Interviewer: The target is an Hpt domain-containing protein from an unclassified Anaerocolumna: MDEIIVDIYSFRKDAGLDYDTLKELYFIFAEEIIQEKNEINTYLEQNKAEELLPVVHKMKGIASSYRTPVILEIAVGLESKLKNKDFDTLEPVINQLNKAIAQVADAIALYFQN

The starting binder is a nanobody, numbered sequentially along its chain: QVQLVESGGGLVQAGGSLRLSCAASESISSFYLVGWFRQAPGPEREFVATILTSNGKTYYRNSVKGRFTISRDNAKNTVYLQMNNMKPEDTAVYYCAALGLYGDDGDIGDFYWGQGTQVTVSS

Backbone model:
């Protein structure tokens, strides 16, 4: 149970970045995860479950890099289902992922609101 | 171990050009983001230019747009920074950096940093 949606503090501390650089990187991250979310939802709508694995794998790496445990945990679970070809249960997990991405994007926007 | 080694720094007159190179010990595609950061006197680094490895999209600090160009050569595991029309305020230690793509067996999405190369622009 982790109350931290995105751990910007640990990212900044580990990288030694100034505020403007940190802001730019997190906005790049937000753009990327939203684009990947849209790809995932498009593939799901098209019944192309086999195309999901590369996108989910990339999202897992990005979420780890930017310290977003809520997205990372869901992406790990979704990747496991895809590797096992457990395609019948994807939609609830992808809905959970969509909500987590929205939550992270909101947290990023609030953090850099100044 | 990931190693990033910068080269090409030095002294240049204002208005001049330098090209920095960063040799990586692994494929550039193993990282989410690679690029150049710099540190003038002070404790914090600022980004200069970055590339997202998945789609090649580039991002530049506003003060260097139109003057600096980041590029990569995946076959050589090398990232470049072409710096044109340099100004005294570009004086800094320039670092090559990479941000991990994912934390598989390694648990880390940390930055990997080179040793830095000094760039000095004289007026």
């Amino acid at each position: 149970m982790d109350e931290i949606i995105v751990d910007i503090y640990s990212f900044r501390k580990d990288a030694g970045l100034d505020y403007d650089t940190l802001k730019e990187l997190y906005f790049i991250f937000a753009e990327e995860i939203i684009q990947e979310k849209n790809e995932i939802n498009t593939y799901l709508e098209q019944n192309k479950a086999e195309e999901l694995l590369p996108v989910v794998h990339k999202m897992k790496g990005i979420a780890s890099s930017y310290r977003t445990p809520v997205i990372l945990e869901i992406a790990v679970g979704l990747e496991s289902k895809l590797k096992n070809k457990d395609f019948d249960t994807l939609e609830p997990v992808i809905n959970q992922l969509n909500k987590a991405i929205a939550q992270v994007a909101d947290a990023i926007a609030l953090y850099f609101q100044n | 171990q990931v190693q990033l080694v910068e080269s090409g720094g030095g002294l240049v007159q204002a208005g001049g050009s330098l090209r920095l190179s960063c040799a990586a010990s692994e494929s550039i595609s193993s990282f989410y983001l690679v690029g150049w950061f710099r540190q003038a006197p002070g404790p914090e680094r600022e980004f200069v230019a970055t590339i997202l490895t998945s789609n090649g999209k580039t991002y530049y600090r506003n003060s260097v747009k139109g003057r600096f160009t980041i590029s990569r050569d995946n076959a050589k595991n090398t990232v470049y920074l072409q710096m044109n029309n340099m100004k005294p305020e570009d004086t800094a230690v320039y670092y090559c950096a990479a941000l991990g793509l994912y934390g598989d067996d390694g648990d880390i999405g940390d930055f990997y940093w080179g040793q830095g190369t000094q760039v000095t622009v004289s007026s």

Where do they meet?

Designer: On a mostly helical surface. Binder F37, F111 and W113 gather around target L17, while binder L52 and Y59 rest on target I28. The structures are computed, and every effect on binding is a prediction model's judgment of the interface, not a measurement.

Interviewer: Take S to Y at position 54, G to N at position 100 and F to Y at position 111. An upgrade?

Designer: No, a predicted downgrade. In CDR2, Y54 trades a hydrogen bond to target K58 for one to E32. In CDR3, N100 keeps the backbone bond to target S65, but Y111 loses target A15, L17 and L25, retaining only F11. A hydroxyl may suit that greasy patch poorly.

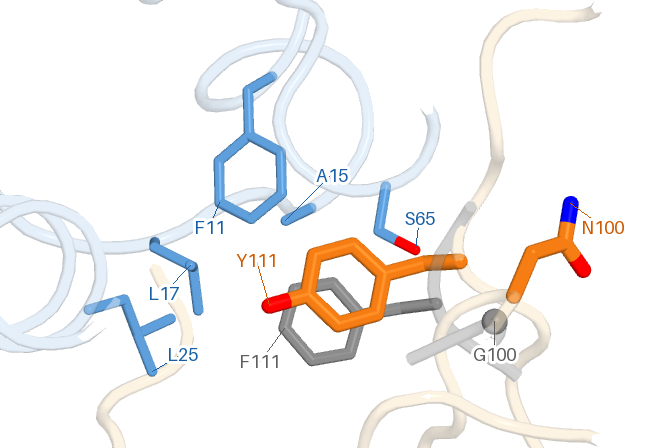
F to Y at position 111 and G to N at position 100 near target F11, L17 and S65, with old side chains gray, new ones orange and target residues blue. These views use one predicted model apiece and draw its polar contacts as dashes; the discussion ignores those that don't recur across predictions.

Interviewer: Does it bind better with D to Y at position 107?

Designer: Yes, better by prediction, making this the baseline. The CDR3 aspartate has no stable contact, whereas tyrosine lies against target G61, whose lack of a side chain plausibly leaves room for a ring. Binder Y32 also gains a hydrogen bond to target Y66.

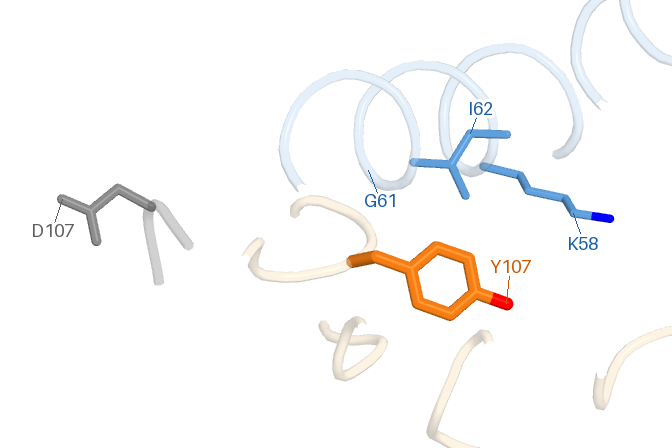
D to Y at position 107 near target K58, G61 and I62, with the old binder overlaid on the new pose.

Interviewer: Is Y to L at position 102 tighter or looser?

Designer: Neither; predicted affinity roughly matches the baseline, which stays. This CDR3 tyrosine rests on target H57, while leucine only grazes K58, at little apparent cost.

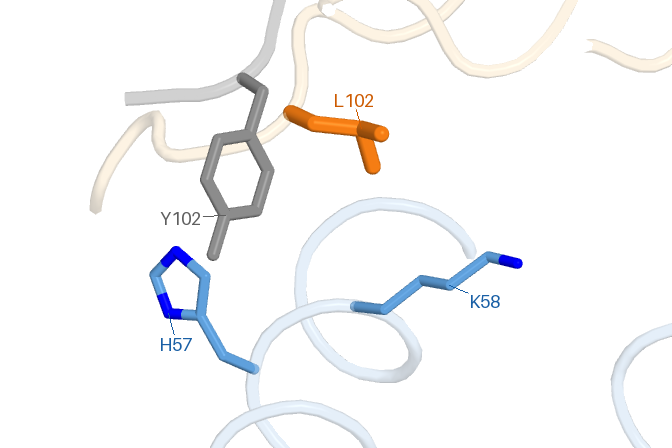
Y to L at position 102 near target H57 and K58.

Interviewer: Is it an upgrade to combine L to V at position 99, Y to Q at position 102, G to R at position 106 and Y to F at position 107?

Designer: No, a computed downgrade. All four CDR3 changes shed contacts. The shorter V99 leaves target F11 and Y66, Q102 only skims target H57, R106 loses a backbone bond to that histidine, and F107 slips off target G61. No single change can be blamed.

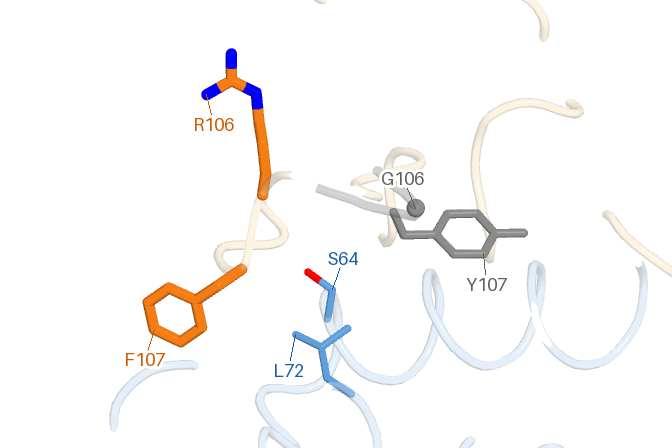
Y to F at position 107 and G to R at position 106 near target S64 and L72, with the old binder overlaid on the new pose.

Interviewer: Does binding improve with S to L at position 54, Y to D at position 59 and Y to F at position 107?

Designer: No, it is predicted to worsen. L54 cannot hydrogen-bond to target K58, and F107 again leaves target G61. In CDR2, D59 still touches target I28 but brings negative charge near E24, which probably repels it.

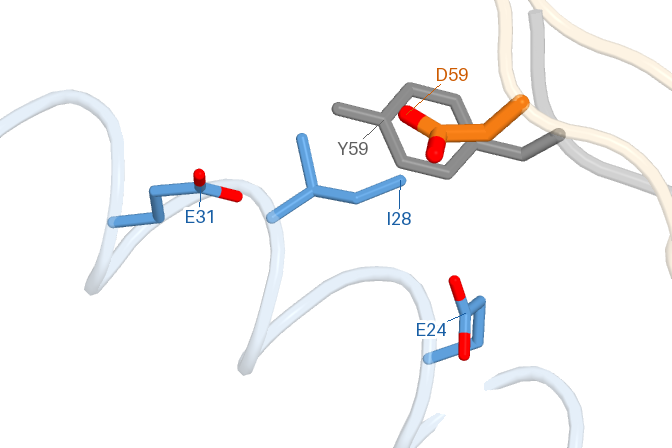
Y to D at position 59 near target E24, I28 and E31.

Interviewer: Tighter or looser with L to V at position 52, L to Y at position 101 and D to E at position 110?

Designer: Tighter in the model, so this becomes the baseline. The changed residues hardly explain it: V52 has less contact with target I28 and E32, Y101 stays unengaged, and E110 preserves the salt bridge to target R67. Elsewhere, binder N55 gains a hydrogen bond to target E32, and binder Y107 one to target S65, which may help.

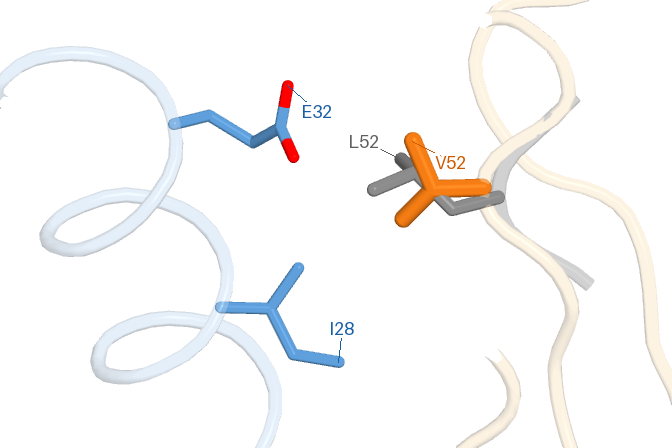
L to V at position 52 near target I28 and E32.

Interviewer: Next are S to E at position 54, Y to M at position 59, Y to V at position 107 and F to D at position 111. An upgrade?

Designer: No, a large predicted downgrade. E54 pairs with target K58 but sits near the like-charged E36. M59 loses a hydrogen bond to target E31, and V107 disengages. D111 gives up the packing against target F11, A15 and L17, a nonpolar patch likely inhospitable to charge.

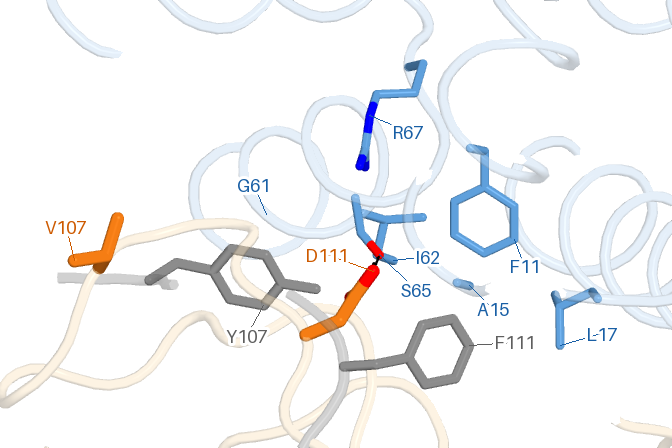
F to D at position 111 and Y to V at position 107 near target F11, A15, L17 and G61.

Interviewer: Does it bind better with Y to L at position 32 and D to S at position 104?

Designer: No, about the same by prediction, so the baseline holds. In CDR1, L32 keeps tyrosine's contact with target I62 and Y66 without its hydrogen bond, suggesting that bond is dispensable. Neither residue at binder position 104 engages the target steadily.

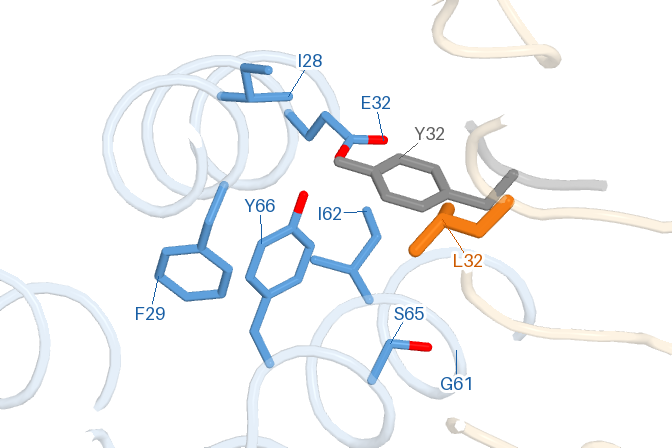
Y to L at position 32 near target E32, I62 and Y66.

Interviewer: Tighter or looser with N to S at position 55, Y to P at position 107, E to K at position 110 and F to I at position 111?

Designer: Much looser, as computed. S55 loses the hydrogen bond to target E32, P107 abandons target G61 and S65, and I111 no longer reaches target L17. K110 reverses the charge that pairs with target R67, and that salt bridge disappears.

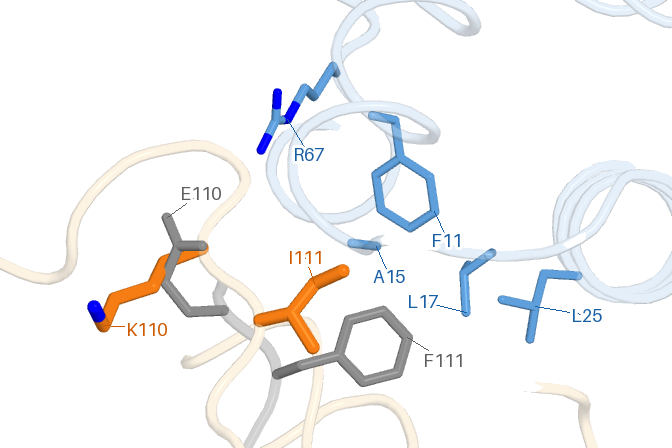
F to I at position 111 and E to K at position 110 near target F11, L17 and R67.

Interviewer: On this baseline, is Y to L at position 102 an upgrade?

Designer: No, a predicted downgrade. Leucine gives up target H57 and only brushes G61. The change was neutral earlier, so its cost seems to depend on the surrounding residues.

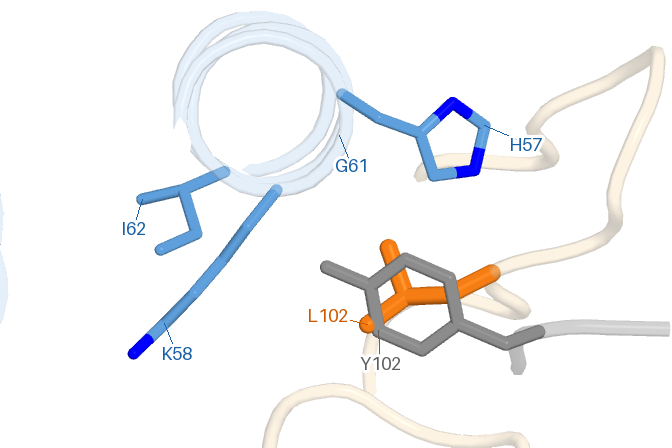
Y to L at position 102 near target H57, K58 and G61.

Interviewer: Is binding better with Y to L at position 32, V to L at position 34, Y to L at position 102 and D to S at position 104?

Designer: Yes, predicted to be better, and all four enter the baseline. L32 now lies against target K58, G61 and I62, L102 also meets K58, and S104 grazes target H57. L34 makes no stable contact but might reshape the loops from within. Three of these changes brought no gain before, so the combination may be what matters.

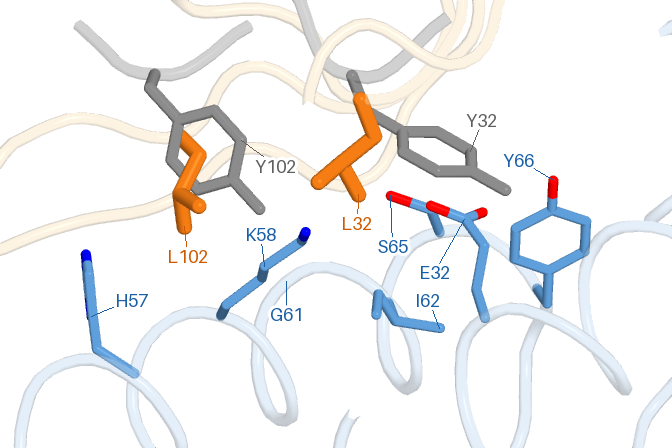
Y to L at positions 32 and 102 near target H57, K58, G61 and I62.

Interviewer: Tighter or looser with N to S at position 55, Y to D at position 107 and F to I at position 111?

Designer: Far looser in the prediction. S55 drops the hydrogen bond asparagine now makes to target Q35, and D107 loses the ring's contacts with target K60, G61 and S64. I111 still touches target F11 and A15, so the visible losses lie mainly with the other two.

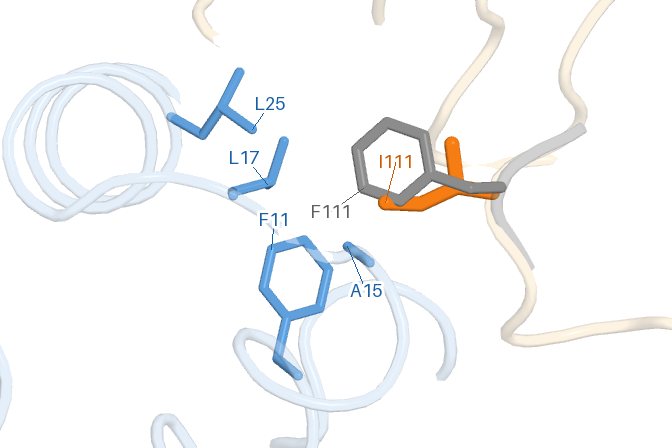
F to I at position 111 near target F11, A15, L17 and L25.

Interviewer: Consider Y to H at position 59, L to E at position 99, G to L at position 103 and G to S at position 109. An upgrade?

Designer: No, a steep downgrade in the model. H59 loses target F27 and the hydrogen bond to E31, and L103 loses a backbone bond to target H57. E99 swaps packing on target F11 and Y66 for a hydrogen bond to S65. S109 adds bonds to target S65 and R67, apparently too little compensation.

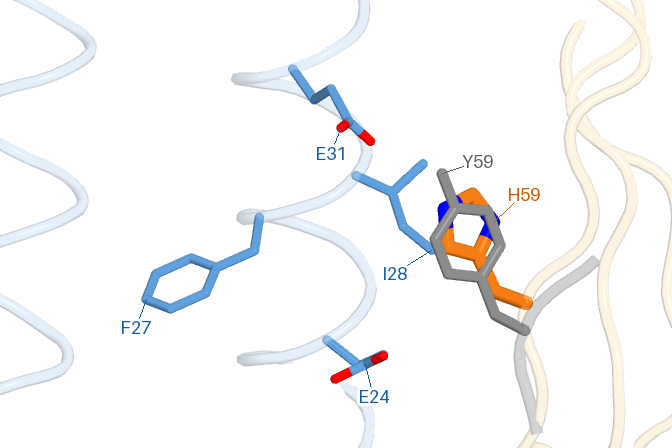
Y to H at position 59 near target F27, I28 and E31.

Interviewer: Does it bind better with S to G at position 104, G to L at position 109 and F to L at position 111?

Designer: No, far worse by prediction. The model finds no reliable placement for the binder, so contacts cannot explain this. Leucine might crowd the spot where G109 skims target S64, S65 and R67, but that is conjecture.

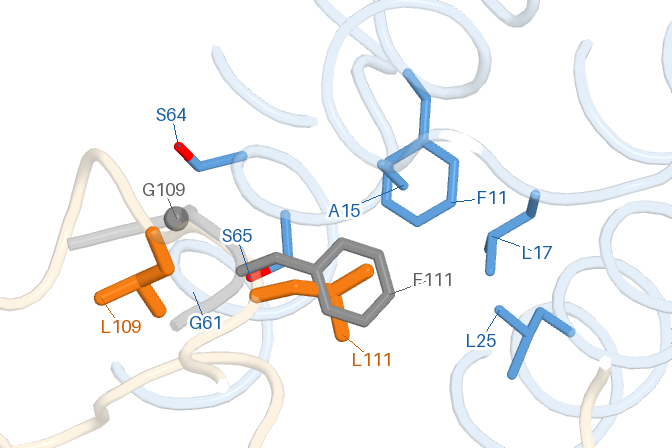
F to L at position 111 and G to L at position 109 near target F11, A15, S64 and S65.

Interviewer: Tighter or looser with S to E at position 104 and Y to W at position 107?

Designer: Predicted tighter, and both join the baseline. W107 covers target H57, K60 and G61, and hydrogen-bonds to the H57 backbone. E104 has no stable contact, so the broad indole and its NH are the likelier cause, though neither change appears alone.

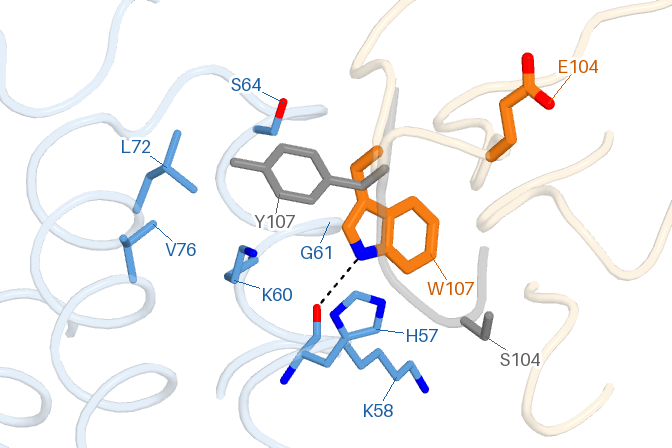
Y to W at position 107 and S to E at position 104 near target H57, K60 and G61.

Interviewer: Is it an upgrade to make L to F at position 32, N to T at position 55 and W to Y at position 107?

Designer: No, a predicted downgrade. F32 touches target I28, E32, I62 and Y66 but leaves G61. T55 loses the bond to target Q35, and Y107 merely brushes target K60 and S64. Broader contact in CDR1 does not seem to offset those losses.

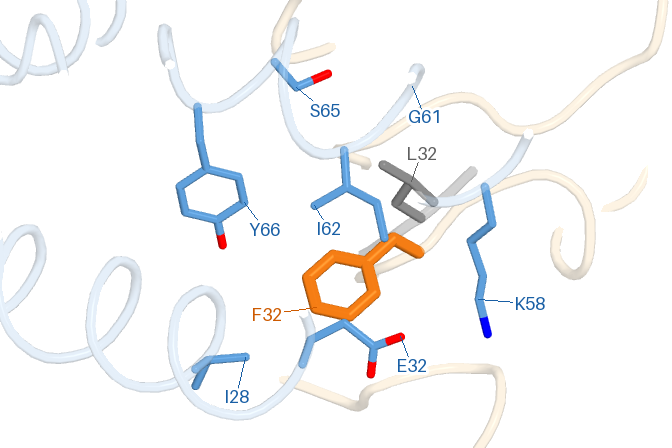
L to F at position 32 near target I28, G61, I62 and Y66.

Interviewer: Which design is best overall?

Designer: The one carrying E104 and W107, along with the earlier L32, L34, V52, Y101, L102 and E110. It is predicted to bind far better than the start, with a confidently modelled interface: QVQLVESGGGLVQAGGSLRLSCAASESISSFLLLGWFRQAPGPEREFVATIVTSNGKTYYRNSVKGRFTISRDNAKNTVYLQMNNMKPEDTAVYYCAALGYLGEDGWIGEFYWGQGTQVTVSS

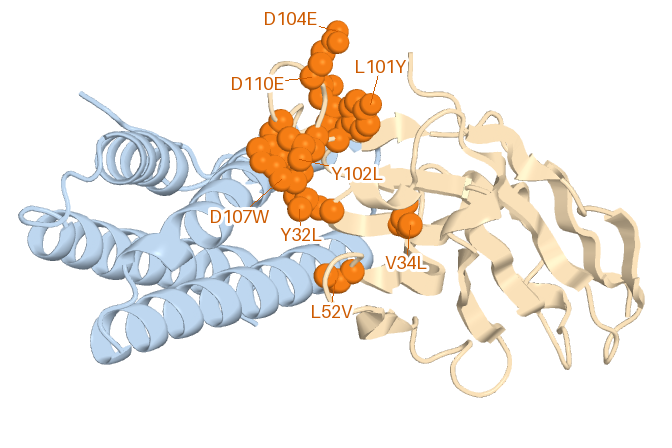
The final complex, with the target pale blue, the binder pale orange and side chains that differ from the start as orange spheres.

Interviewer: What does this target want from a binder?

Designer: The predictions favor a large ring at binder position 107 over target G61, with tryptophan in the best design. They favor nonpolar F111 and L99 against target F11, and Y59 across target F27, I28 and E31. Binder S54, N55 and K57 supply polar partners for target K58, Q35 and E31, while framework F37, E44, R45, F47 and W113 hold the stretch from target R12 to L25.

They argue against small side chains at binder position 107, charge at positions 99 and 111, and an acid at position 59 near target E24. Most of those warnings come from grouped changes, so they remain inferences, and leucine at position 102 shows that one change can fare differently as its neighbors change.